# Side-chain swaps in a nanobody against an Erysipelotrichaceae NDRG family protein

The surface covered by the binder on this NDRG family protein from Erysipelotrichaceae is mostly helical, with loops at its edges. It carries many aspartates and glutamates, interspersed with aromatic and aliphatic side chains.

Target sequence: MSSNLKNKIKLYFDQNWYDETIPDEVRERYDDEFESIIKEYKWNNVYPVLKDILINDCNDEASIVNWCHHFWDYALIYEYKVPNPEMLVAYLYSKVDIVNNSDAFDILDTIAISVLPINLMETPCYAANADPKIQHRIEDLKSGKIQF

The binder was a nanobody (VHH) of 125 residues, numbered here sequentially along the chain and not by an antibody scheme.

Starting nanobody: QVQLQESGGGLVQAGGSLRLSCAASGRTSGVYTYGWFRKAPGKEREFVAAIRWRSGRTYYADSVKGRFAFSRDNAKNTVYLQMNSLKPEDTAVYYCVASNLRTMKTDLERAYAYWGQGTQVTVSS

Folding the sequences together gives this model.
């Protein structure tokens, strides 16, 4: 079950790499395909596999950014529960150089806005990577004091 | 990282027309979808319309189909909502919204990270 699901998700990610030139009709089919995986296997079984892929199989910044685009484009919209969202956000910021990669900044900022308990409509200057709580977690992850 | 400034709201008689504008600034190159939501007194915010930036493909709530037309001006980073045949039920604060998500689920409020401050539209009988 979990290894079959992991292989299916990895194949999906490999076939549907982020590409800004993809027509809207094709993107719509990709959305439907991923939703079908979640419907079949249920979110509580899908998320641990997505987390495993992020931690163990996304070995460079580009693969992490691609994971972010696929994962959050679908999961975030439907309010699927993300356990320990501050740790996920800190993990992503610990692995991605947002200073020199505006696409990475945009998707990480979107994830942070959506999963953290801060209403950015009421906090216009919020920056998740500057939040002291997030920064402390980033430092602890990089030093090995905590694990994601 | 995207700022949205609405304009064009106001008071209009039933059956009349208004054109809302929304000027986008900041990191607009990452925006895939612009939209409009509205909030009437005593009602939840509701989807009105969306436009996919690159294709120009538009989406409308059933309540406004055939009356509202969403368009864009790429050179000005501006989108427009032409509202015709206005009804008192269209009275609301209208919010311009923008999304940096690739999803085609354009009618979901949570898809939009960037919100303007709103412009009031009042349709009198």
């Amino acid at each position: 079950m979990s290894s079959n699901l992991k292989n299916k998700i990895k194949l999906y990610f490999d076939q549907n790499w982020y590409d800004e030139t993809i027509p809207d009709e094709v993107r719509e089919r990709y959305d439907d395909e991923f939703e079908s995986i979640i419907k079949e296997y249920k979110w509580n079984n899908v998320y641990p596999v997505l987390k495993d892929i992020l931690i163990n199989d996304c070995n460079d910044e580009a693969s992490i950014v691609n994971w972010c685009h696929h994962f959050w484009d679908y999961a975030l919209i439907y309010e699927y529960k993300v356990p320990n969202p501050e740790m996920l956000v800190a993990y992503l910021y610990s692995k991605v150089d947002i200073v020199n990669n505006s696409d990475a900044f945009d998707i990480l900022d979107t994830i942070a806005i959506s999963v953290l308990p801060i209403n950015l409509m009421e906090t216009p200057c919020y920056a998740a990577n500057a939040d002291p709580k997030i920064q402390h977690r980033i430092e602890d992850l990089k030093s090995g004091k905590i694990q994601f | 990282q995207v700022q949205l400034q609405e304009s064009g709201g106001g008071l209009v008689q039933a059956g009349g027309s208004l054109r809302l504008s929304c000027a986008a600034s900041g990191r607009t190159s990452g925006v895939y979808t612009y939209g409009w939501f509205r909030k009437a007194p005593g009602k939840e915010r509701e989807f009105v319309a969306a436009i996919r930036w690159r294709s120009g493909r538009t989406y409308y709530a059933d309540s406004v189909k055939g009356r509202f037309a969403f368009s864009r001006d790429n050179a000005k980073n501006t989108v427009y909502l032409q509202m015709n045949s206005l009804k008192p039920e269209d009275t609301a604060v209208y919010y311009c919204v923008a999304s940096n998500l690739r999803t085609m689920k354009t009618d979901l409020e949570r898809a939009y990270a960037y919100w303007g401050q709103g412009t009031q539209v009042t349709v009198s009988s």

Structures and outcomes were computed, not measured: each change in binding reflects how a structure prediction model judged that variant's interface. Every trial was made on the current lead and compared with it. The first lead was the starting nanobody, which could not be placed on the target with confidence, so its residues had no assignable contacts.

## Trial 1: N100R

The first swap replaced a small amide in CDR3, which had no known partner, with a long, positively charged arginine. It was predicted to be neutral, and N100 was kept. The placement remained uncertain, suggesting that an extra positive charge here was not enough to engage the acidic surface.

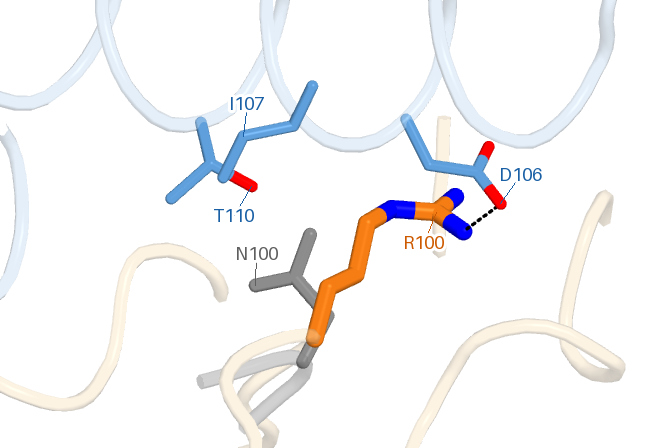
N100R near target D106, I107 and T110, with the old side chain in gray, the new one in orange and target residues in blue. Dashes in these pictures mark polar contacts in a single prediction; the text follows the consensus of the predictions, so the two can differ.

## Trial 2: R110D

This swap reversed the charge of a CDR3 arginine whose contacts were still undefined. The modelled interface deteriorated. No reliable pose emerged, although repulsion between the new aspartate and an acidic target is a plausible cause.

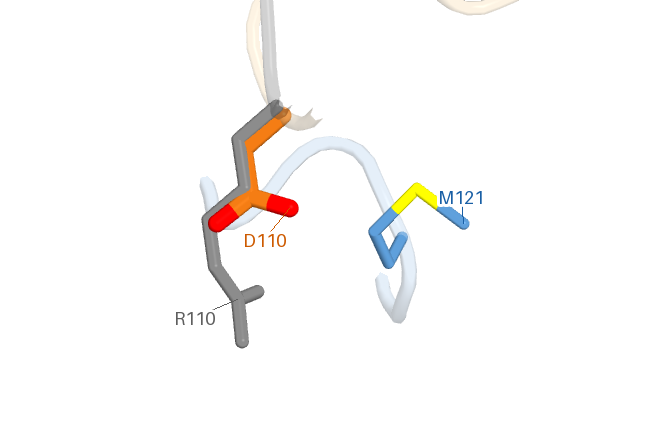
R110D and target M121, with the old binder superimposed on the new pose.

## Trial 3: Y114G

Y114, at the end of CDR3 and without an established target contact, was reduced to glycine. The variant came out behind in the prediction and could not be positioned reliably. Exchanging an aromatic ring for a flexible glycine may have loosened the base of the loop.

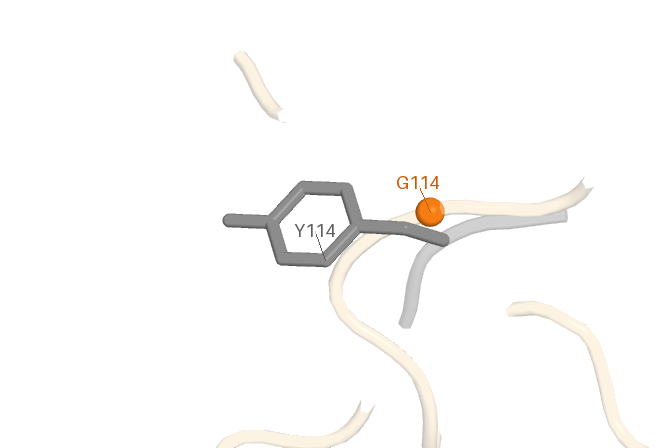
Y114G, with the old binder superimposed on the new pose and no target residue near enough to draw.

## Trial 4: Y32F

In CDR1, Y32, whose partners were unknown, lost its hydroxyl while keeping its ring. The prediction was essentially unchanged, and the tyrosine stayed. With the pose still unsettled, there was no sign that the hydroxyl mattered.

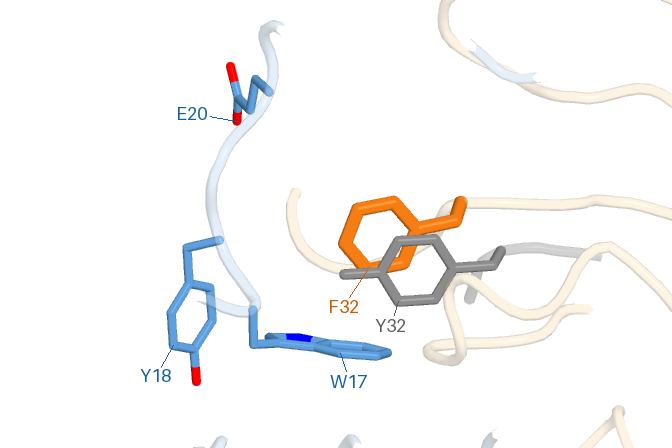
Y32F with target W17, Y18 and E20.

## Trial 5: R52D and L101W

A charge reversal in CDR2 was combined with a much bulkier side chain in CDR3, at two positions with no defined contacts. Together they gave a predicted loss, and the binding geometry stayed unresolved. Repulsion from D52 or crowding by W101 could have been responsible, but the trial did not separate them.

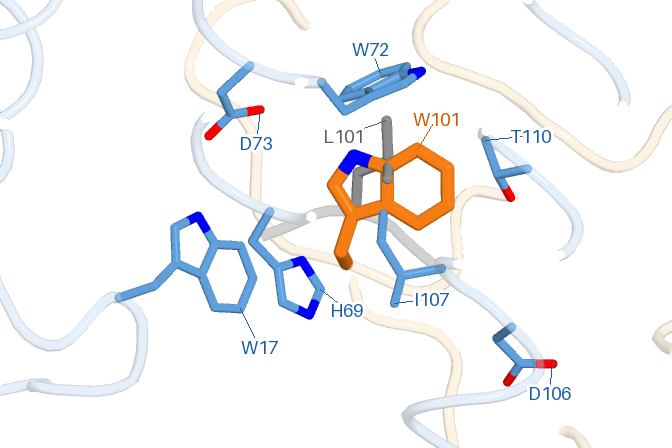
L101W among target residues including W72, D73, I107 and T110, with the old binder superimposed on the new pose.

## Trial 6: R54Y

The CDR2 arginine R54, as yet without an identifiable partner, became an uncharged aromatic residue. The variant came out level with the current lead and was not adopted. Its placement was also doubtful, so the tie said little about how either side chain would behave in a settled complex.

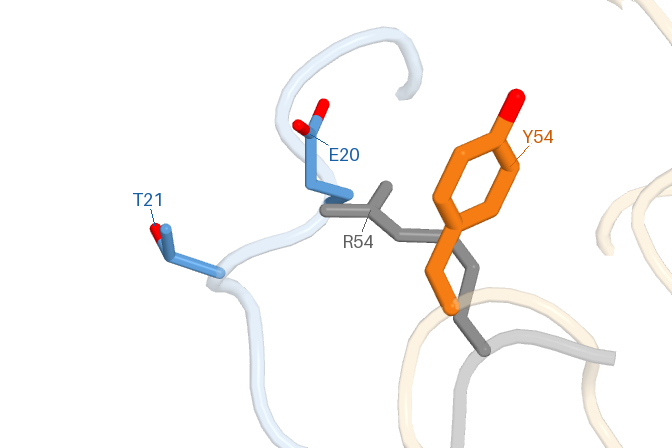
R54Y beside target E20 and T21.

## Trial 7: T103S

This swap removed a methyl group from T103 in CDR3, another residue with no assigned contact, and preserved its hydroxyl. The predicted effect was neutral, leaving threonine in place. The serine could be located, though it only grazed target D31 and D73. The methyl group appeared dispensable in this background.

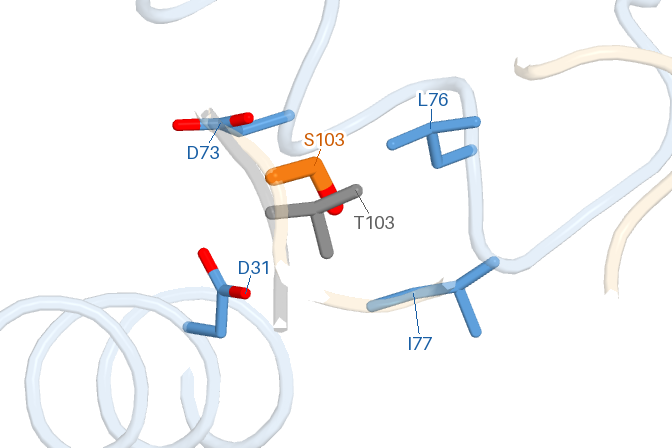
T103S with target D31, D73, L76 and I77.

## Trial 8: R27S and M104Q

The nanobody's R27 in CDR1 was shortened to serine, and M104 in CDR3 became a polar glutamine; neither had a known contact beforehand. The pair was expected to reduce affinity. No dependable pose was found, and the cost could have come from the lost charge, the lost hydrophobic character, or both.

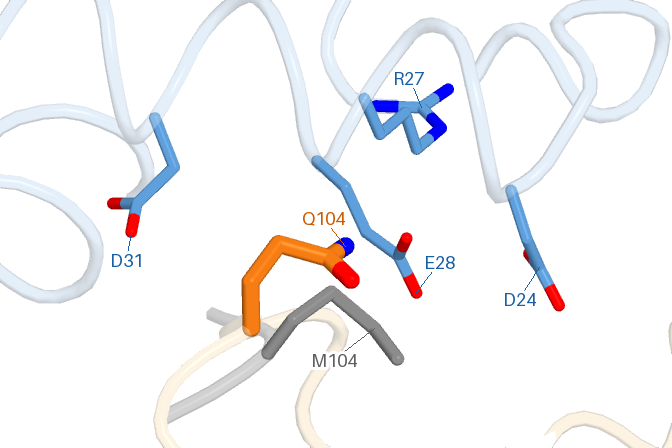
M104Q near target D24, R27, E28 and D31.

## Trial 9: R110G

Here the side chain of R110, its partners still undetermined, was removed altogether. This was predicted to be deleterious, and the placement remained ambiguous. Since glycine adds no negative charge, repulsion could not account for both losses at this position. The arginine probably contributed something itself, through its charge or its length.

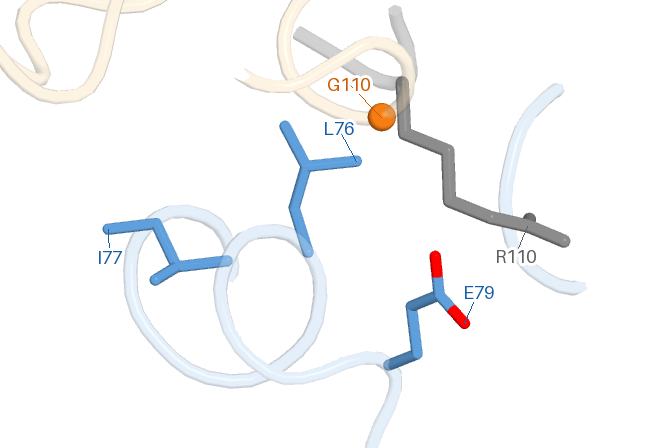
R110G with target L76, I77 and E79.

## Trial 10: Y32K and K105Y

CDR1 exchanged a tyrosine for a lysine while CDR3 did the reverse, again at positions without established contacts. The double variant fell behind in the prediction and had no trustworthy pose. Net charge was unchanged, which suggested that the location of charges or rings mattered, though neither swap could be blamed individually.

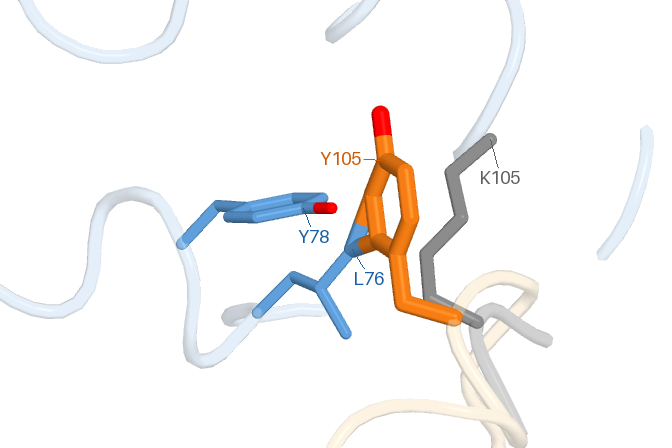
K105Y near target L76 and Y78, with the old binder superimposed on the new pose.

## Trial 11: A113R

A113, a small residue late in CDR3 with no assignable contact, was extended to arginine. The modelled interface improved, and the variant became the current lead.

The nanobody now had a defined pose, in which R113 formed a salt bridge with target D109. Arginine can reach a carboxylate that alanine could neither reach nor pair with, and this link may have helped fix CDR3 against the helical surface.

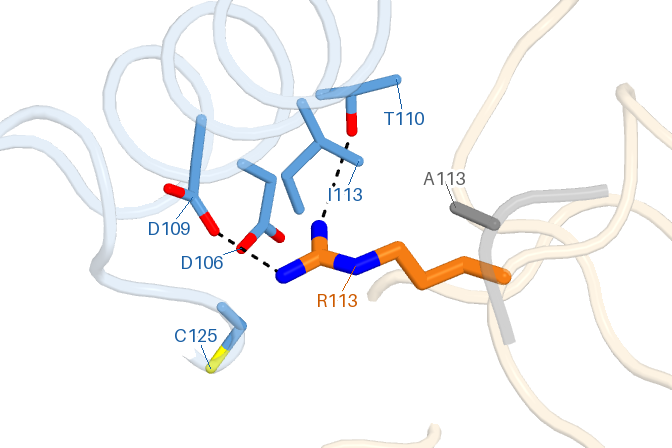
A113R with target D106, D109, T110, I113 and C125.

## Trial 12: R110K

In the current lead, R110 hydrogen-bonded to the backbone of target L76 and rested against target E79. Its replacement by lysine brought neither a predicted gain nor a loss, so arginine was retained.

K110 lacked the backbone bond but lay against target W72, I77 and E79, while the nanobody's N100 gained a hydrogen bond and close contact with target D106. Considered alongside the aspartate and glycine variants, this suggested that a long, positive side chain mattered more than that particular backbone bond.

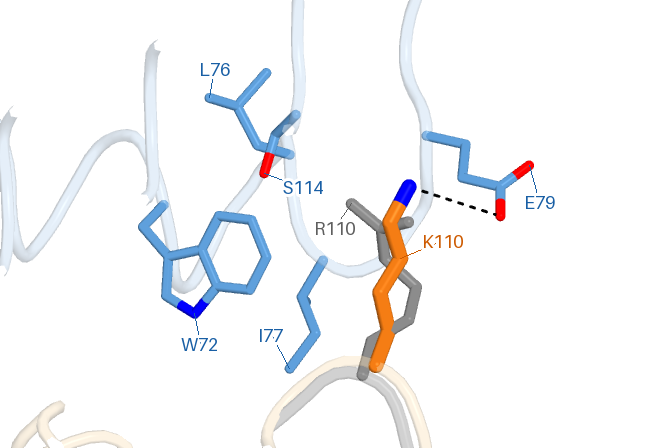
R110K with target W72, L76, I77, E79 and S114.

## Trial 13: L108D and R113K

Two CDR3 residues were swapped together: L108, which leaned on target I77, and R113, which paired with target D109. The result was a large predicted loss, and the variant was discarded.

The defined pose disappeared. An aspartate would be poorly suited to lying against isoleucine on an already acidic surface, and lysine, although still positive, is shorter than arginine and lacks its forked hydrogen-bonding group. Either or both could have caused the collapse.

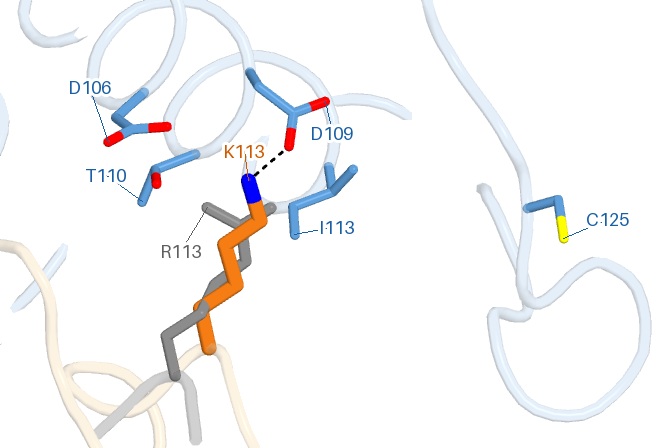
R113K with target D106, D109, T110, I113 and C125.

## Trial 14: L101V

L101 in CDR3, which sat against target W72 and T110, was shortened to valine. The swap was expected to enhance affinity and was carried forward with A113R.

V101 kept both contacts and added target I107. The nanobody's N100 now touched and hydrogen-bonded to target D106, and its R102 gained a salt bridge with target D24 while leaving target Y18. A hydrogen bond from the nanobody's S55 to target D24 was lost. The compact, branched valine probably fitted this hydrophobic patch more closely, letting the adjacent loop residues resettle.

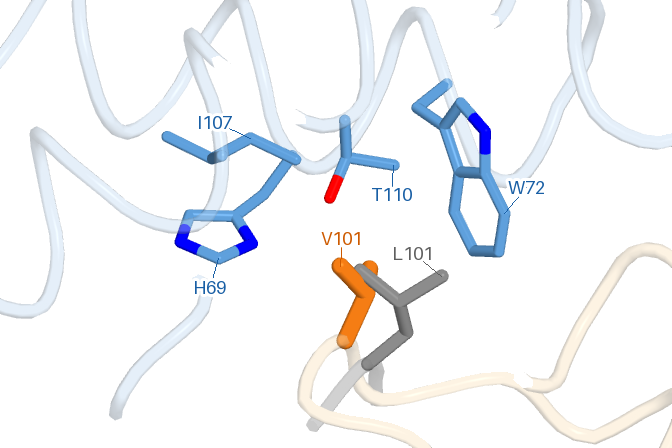
L101V with target H69, W72, I107 and T110.

## Trial 15: S55D

S55 in CDR2, now only brushing target D24, was changed to aspartate. The variant came out ahead in the prediction and took over as the current lead.

D55 had no persistent contact with the target. The nanobody's R102 lost its salt bridge with target D24 and its contact with target R27, and its M104 lost contact with target E28. These changes did not explain the gain. The aspartate might have organized the arginine-rich CDR2 from within, but that remained conjecture.

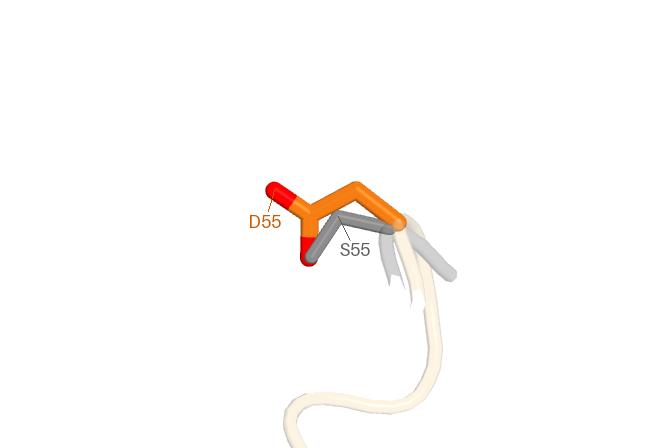
S55D, with the old binder superimposed on the new pose and no target residue within drawing range.

## Trial 16: T103V

T103 in CDR3 hydrogen-bonded to target D73, and this swap replaced its hydroxyl with a methyl group while preserving its shape. The modelled interface deteriorated, so threonine stayed.

V103 made no lasting target contact. The nearby K105 also lost its salt bridge and backbone hydrogen bond to target D73, along with its contact with target I77. Renewed contact between the nanobody's M104 and target E28 did not compensate. Given the earlier tolerance of serine, the hydroxyl seemed to be the important feature, probably holding this stretch of loop where K105 could engage.

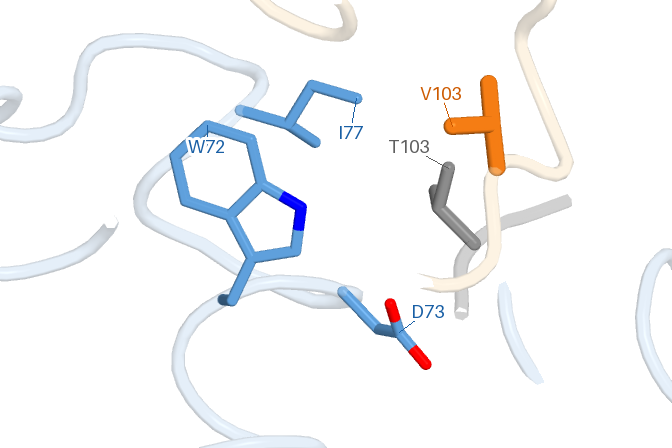
T103V with target W72, D73 and I77.

## Trial 17: Y59F and M104L

Y59 in CDR2, in marginal contact with target D24, lost its hydroxyl, and M104 in CDR3, which lay against the same aspartate, became leucine. The pair was predicted to be beneficial, and both swaps were kept.

F59 had no consistent target contact, whereas L104 preserved the contact with target D24. The nanobody's R102 returned to target Y18 and no longer sat close to the like-charged target R27. Relief of that repulsion may have helped, but the gain could not be assigned to either swap alone.

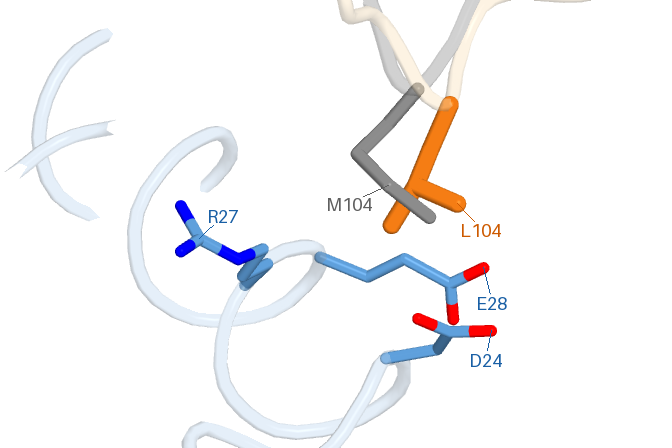
M104L with target D24, R27 and E28.

## The resulting design

The best design overall carried S55D, Y59F, L101V, M104L and A113R. It came out far ahead of the starting nanobody in the prediction, and its interface was modelled with confidence.

Final nanobody: QVQLQESGGGLVQAGGSLRLSCAASGRTSGVYTYGWFRKAPGKEREFVAAIRWRDGRTFYADSVKGRFAFSRDNAKNTVYLQMNSLKPEDTAVYYCVASNVRTLKTDLERAYRYWGQGTQVTVSS

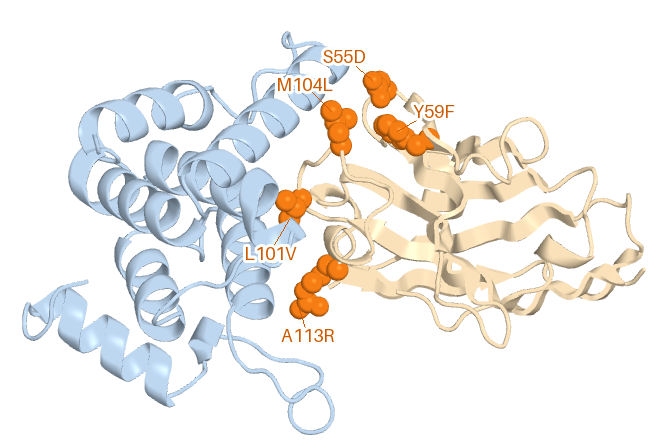
The whole final complex, with the target in pale blue, the nanobody in pale orange and the side chains that differ from the start as orange spheres.

## What the target wants from a binder

The predictions favored an interface carried mainly by CDR3, with positive side chains placed against particular acidic residues. In the final model, the nanobody's R113 paired with target D109 and rested on target I113, its K105 bridged target D31 and D73, and its R102 paired with target E20 beside W17 and Y18. Position 110 suited a long basic residue, arginine or lysine, next to target I77 and E79.

The other loops extended this pattern. The nanobody's R27 formed a salt bridge with target D106, R52 and R57 with target D24, and R54 with target E20. Their individual worth was less certain, and R54 had been replaceable before the pose settled.

Among the charges, the models favored a compact valine at position 101, against target W72, I107 and T110, and a hydroxyl at 103 for target D73. They also retained N100 hydrogen-bonded to target D106, leucine at 104 against target D24, and leucine at 108 against target I77 and Y78.

The predictions argued against aspartate or glycine at 110, glycine at 114 and loss of the hydroxyl at 103. Tryptophan at 101 and aspartate at 52 or 108 were also suspect, though each was tested only as part of a pair. Net charge was a poor guide: arginine at 100 was neutral, and aspartate at 55, off the contact surface, gave a predicted gain. What the models favored was positive charge within reach of a specific carboxylate, supported by well-fitted hydrophobic and hydrogen-bonding neighbors.